Biochemist: The starting design is a nanobody against a RidA family protein from an unclassified Epibacterium.

Target: MKIVRHPKGSEFEKEIGYARLVTADRWIFVSGTTGYNYATMEIEPEVEKQAGQCLENIGSALASVGASLQDVVRINYYLKHAEDFPACWPILSKTFGAHPPAATMIEASLAVPDMLIEIEVTALQPDS

Nanobody: EVQLVESGGGLVQAGGSLRLSCVASGIKGFLFFLAWYRQPPGNERDWVATIFPDETNYADSVKGRFTVSRDNAKNTLYLQMNSLEPEDTATYYCWDFVRKIWGQGTLVTVSS

Numbering sequentially along each chain, how does it sit?

Structural biologist: All structures and binding outcomes here are computed predictions, not experimental measurements. The nanobody's CDR2 sets F52 against target Y36, Y38 and M41, while D54 hydrogen-bonds to Y38. In CDR1, F30 and F32 cover a target helix around F12 and I16, and F33 meets target A111 and V112. CDR3's F97 lies against target Y36, M41 and V112. Framework R70 and CDR3's K100 form salt bridges with target E15 and D114, respectively.

Biochemist: With that as the template, what do L31→V in CDR1 and F52→H do?

Structural biologist: They are predicted to diminish binding sharply. L31 only grazes target F12, whereas F52 occupies a hydrophobic patch that may suit polar histidine poorly. The candidate cannot be placed reliably, and neither change can be blamed alone.

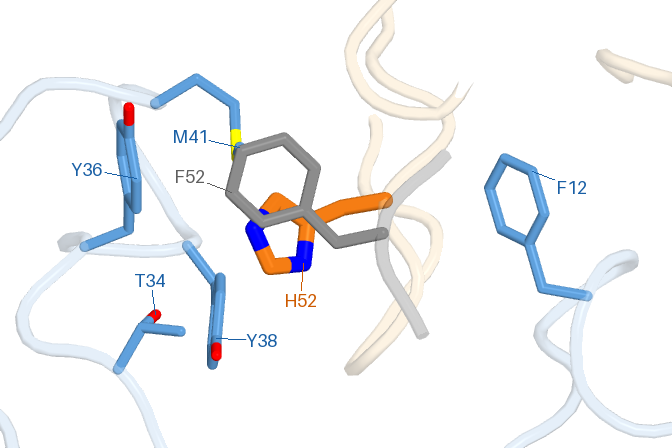
F52→H, with the old side chain gray, the new one orange, and target residues including Y36, Y38 and M41 blue. In every panel, a dashed line is a polar contact in that particular model; only those that persist from model to model count as bonds in the text.

Biochemist: How about F33→I with F52→A?

Structural biologist: This candidate is far less likely to bind, by the model. It gives up the rings facing target A111 and V112 and the Y36, Y38 and M41 patch. No dependable pose emerges, perhaps because too much nonpolar surface is gone.

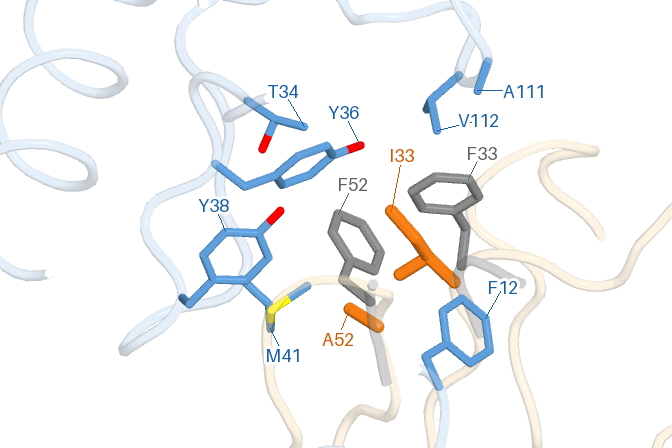
F52→A and F33→I near target Y36, Y38, M41, A111 and V112.

Biochemist: And F52→L alone?

Structural biologist: That is expected to hurt badly, and the pose becomes uncertain. Leucine is hydrophobic but has no flat face to offer the target's tyrosines, so greasiness alone seems insufficient in this template.

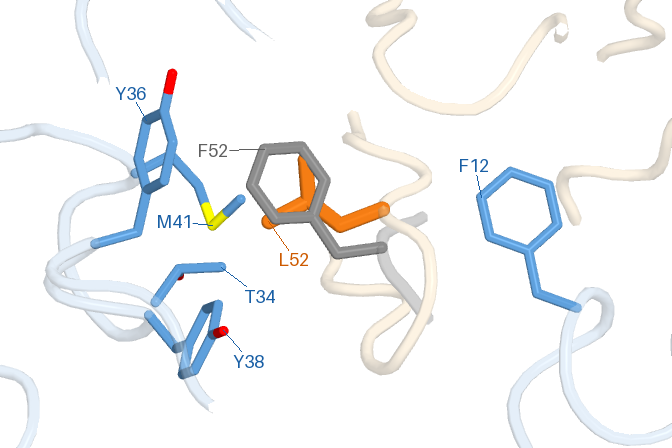
F52→L beside target Y36, Y38 and M41.

Biochemist: What about F52→Y?

Structural biologist: It is predicted to diminish binding. The ring remains, but its added hydroxyl may be awkward to bury against target Y36, Y38 and M41. Without a trustworthy pose, that is only an inference.

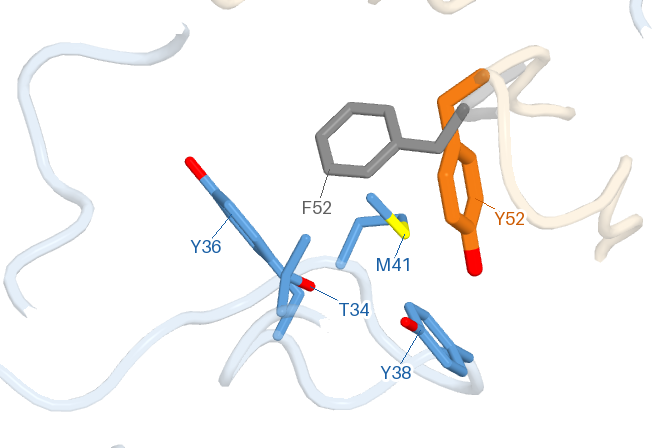
F52→Y with target T34, Y36, Y38 and M41.

Biochemist: What comes of F30→L with D54→E?

Structural biologist: The pair is predicted to boost binding, and this candidate becomes the template. L30 keeps target I16 and adds E15. E54 retains the hydrogen bond to target Y38, while gaining a salt bridge with R20 and a hydrogen bond to the T34 backbone. Glutamate's extra reach plausibly helps, though its effect is not separated from leucine's.

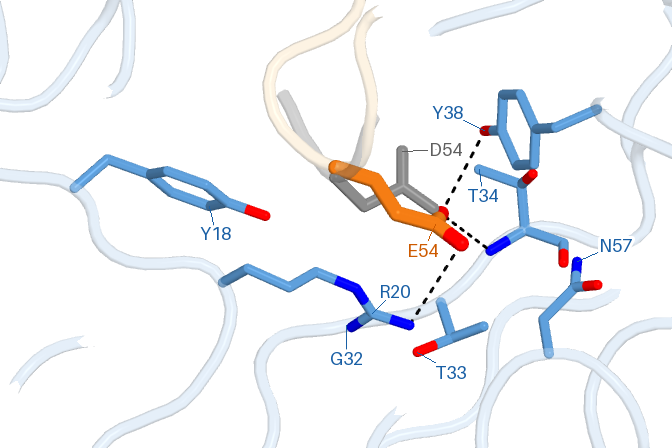
D54→E among target R20, T33, T34 and Y38.

Biochemist: Next door in CDR2, what does P53→F do?

Structural biologist: It is expected to help, and is carried forward. Proline touches target F12 and Y18, with a backbone hydrogen bond to Y18. Phenylalanine gives up Y18 but keeps F12 and reaches T34, A111 and V112. The broader nonpolar contact may outweigh the lost bond.

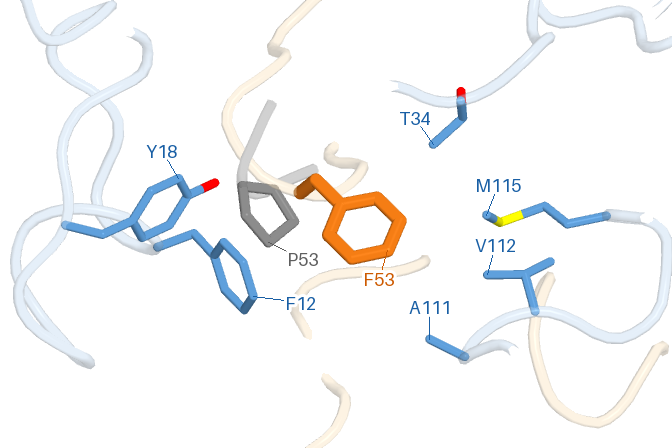
P53→F amid target F12, Y18, T34, A111 and V112.

Biochemist: And E55→V with N57→V, also in CDR2?

Structural biologist: By the model, binding becomes less likely. In the template, E55 forms a salt bridge with target K8, which valine cannot supply. Position 57 meanwhile moves from target Y38 to M41. The lost charge pair is a plausible cost, but it is not isolated.

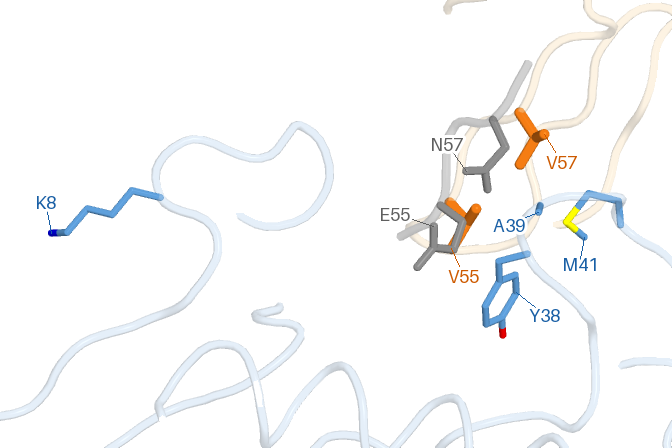
E55→V and N57→V near target K8, Y38, A39 and M41.

Biochemist: How does F32→W with E55→D fare?

Structural biologist: Together they are expected to hurt. W32 meets target E11, F12 and E15 just as phenylalanine does, and D55 preserves the bridge to target K8. The contacts do not explain this result.

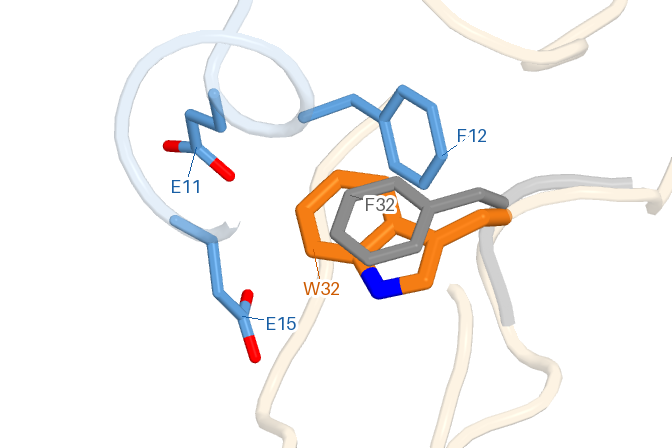
F32→W beside target E11, F12 and E15.

Biochemist: What about F33→R with E55→S?

Structural biologist: Predicted binding diminishes steeply, and no reliable arrangement is found. Arginine puts a charge where the template's F33 touches target F12, and serine cannot form the salt bridge to target K8. Either could contribute.

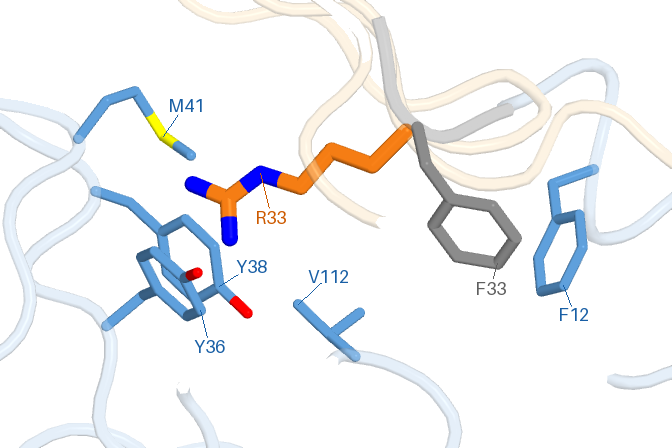
F33→R laid onto the earlier design's pose, with target F12, Y36, Y38, M41 and V112.

Biochemist: Suppose F32→W comes with F52→N?

Structural biologist: Predicted binding is about unchanged, so the template stays. The nanobody shifts: W32 leaves target E11 and E15 for A111 and V112, and N52 makes a backbone hydrogen bond with target S10 while keeping Y38 and M41. Framework W47 loses its contacts, but the nanobody's F33 moves onto target Y36, Y38 and M41, possibly standing in for the missing ring.

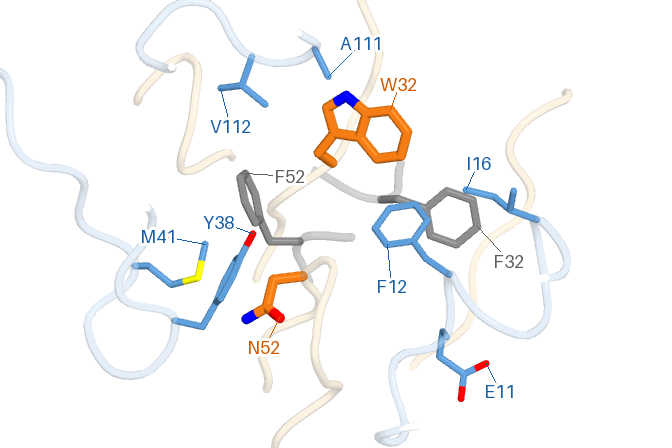
F52→N and F32→W with target F12, Y38, M41, A111 and V112.

Biochemist: And F52→M by itself?

Structural biologist: The model makes this candidate much less likely to bind. Methionine still meets target Y36, Y38 and M41 but loses V112, and neighboring F53 loses target T34. A flexible chain may fill this space less well than a ring, though the contacts only partly account for so large a drop.

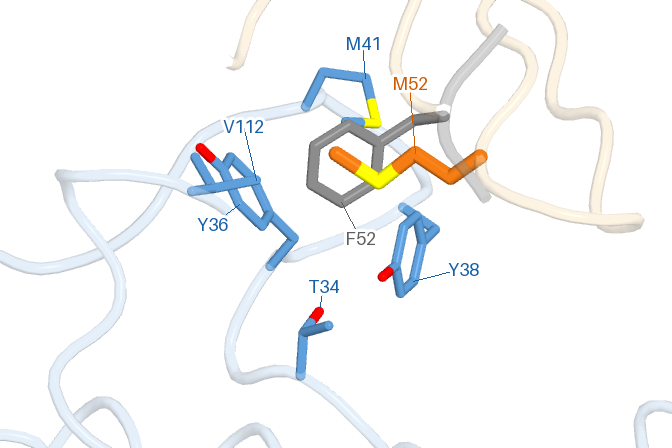
F52→M among target T34, Y36, Y38, M41 and V112.

Biochemist: What does T50→M in CDR2 do?

Structural biologist: It is expected to hurt greatly. Both side chains touch target M41, while the nanobody's N57 trades its packing against target Y38 for a hydrogen bond to that residue's backbone. Crowding is possible, but the contacts give no clear cause.

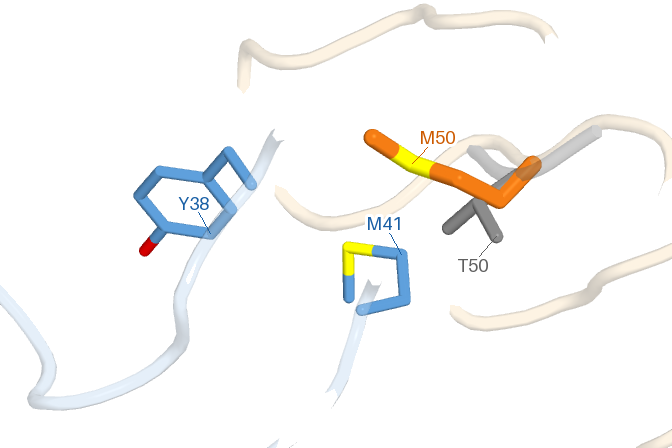
T50→M next to target Y38 and M41.

Biochemist: How about N57→A with F97→G?

Structural biologist: This candidate is more likely to bind, by the model, and becomes the template. Position 57 exchanges target Y38 for A39 and M41, a reasonable setting for a methyl group. G97 has no lasting contact where F97 met target Y36 and M41, but the nanobody's F33 gains Y36 and its F52 gains T34. Removing bulk may let those rings settle, although neither change earns the credit alone.

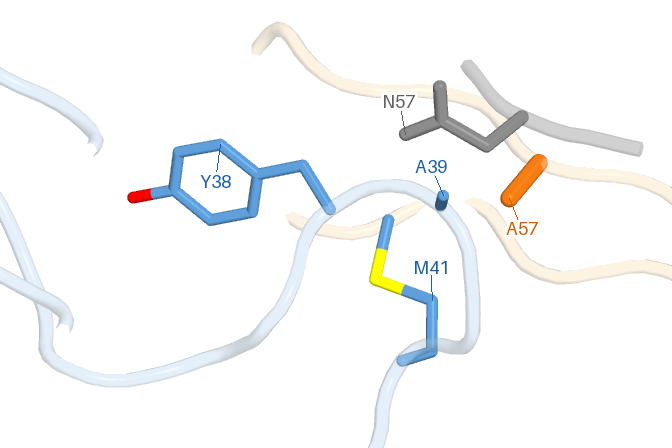
N57→A near target Y38, A39 and M41.

Biochemist: On that template, what about F52→L with E54→D?

Structural biologist: Little difference in binding is predicted, and neither is kept. L52 holds only target Y36 and M41. D54 loses the bridge to target R20 and sits near the like charge of E13. However, F53 gains target T34, A111 and V112, which may compensate. Leucine's effect at 52 apparently depends on its neighbors.

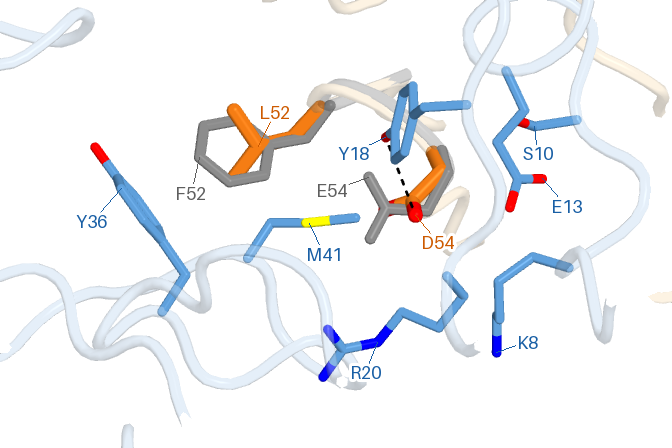
E54→D and F52→L with target E13, Y18, R20, Y36 and M41.

Biochemist: And F32→I?

Structural biologist: It is expected neither to help nor to hurt appreciably, so the template stands. Isoleucine covers target F12 and A111 as phenylalanine does, and framework N72 gains a hydrogen bond to target E15. A ring seems dispensable here.

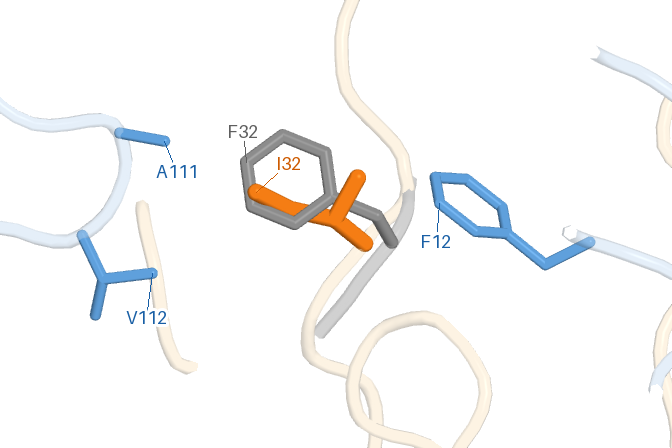
F32→I beside target F12, A111 and V112.

Biochemist: What does F52→E do?

Structural biologist: It is predicted to diminish binding severely, leaving no credible pose. The template's F52 lies among target T34, Y36, Y38, M41 and V112, where a carboxylate would probably shed water without finding a positive partner.

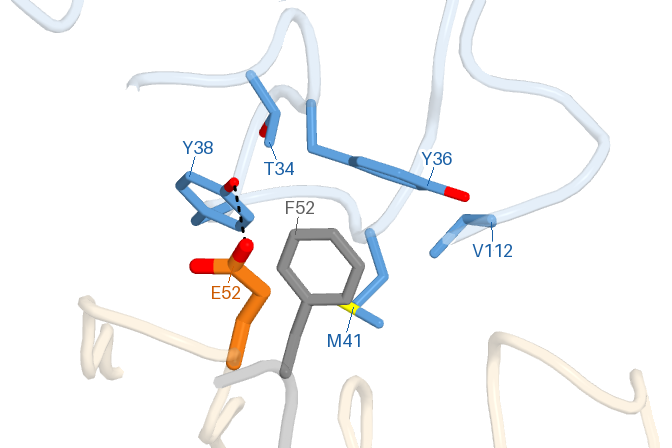
F52→E amid target T34, Y36, Y38, M41 and V112.

Biochemist: Which design comes out best overall?

Structural biologist: The one carrying F30→L, P53→F, D54→E, N57→A and F97→G. By the model, it is far more likely to bind than the start, with moderate confidence in its interface.

Its sequence: EVQLVESGGGLVQAGGSLRLSCVASGIKGLLFFLAWYRQPPGNERDWVATIFFEETAYADSVKGRFTVSRDNAKNTLYLQMNSLEPEDTATYYCWDGVRKIWGQGTLVTVSS

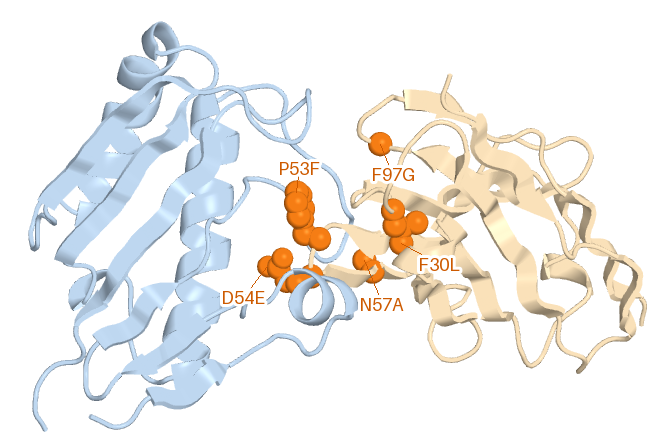
The final complex, with the target pale blue, the nanobody pale orange, and side chains that differ from the start as orange spheres.

Biochemist: So what does this target want from a binder?

Structural biologist: The predictions favor a hydrophobic center built on CDR2, with phenylalanine at 52 against target Y36, Y38, M41 and V112, and another at 53 against target F12. CDR1 supports it with F33 and a nonpolar residue at 32. Around that center they favor complementary charges: the nanobody's E54, E55, R70 and K100 pair with target R20, K8, E15 and D114, respectively. Small residues at 57 and 97 are favored as a pair.

They disfavor methionine at 50 and most replacements at 52, where losing the ring is tolerated only alongside another change and rearranged contacts. Candidates that replace F33 or E55 also fare worse, though always with a second change that may share the blame.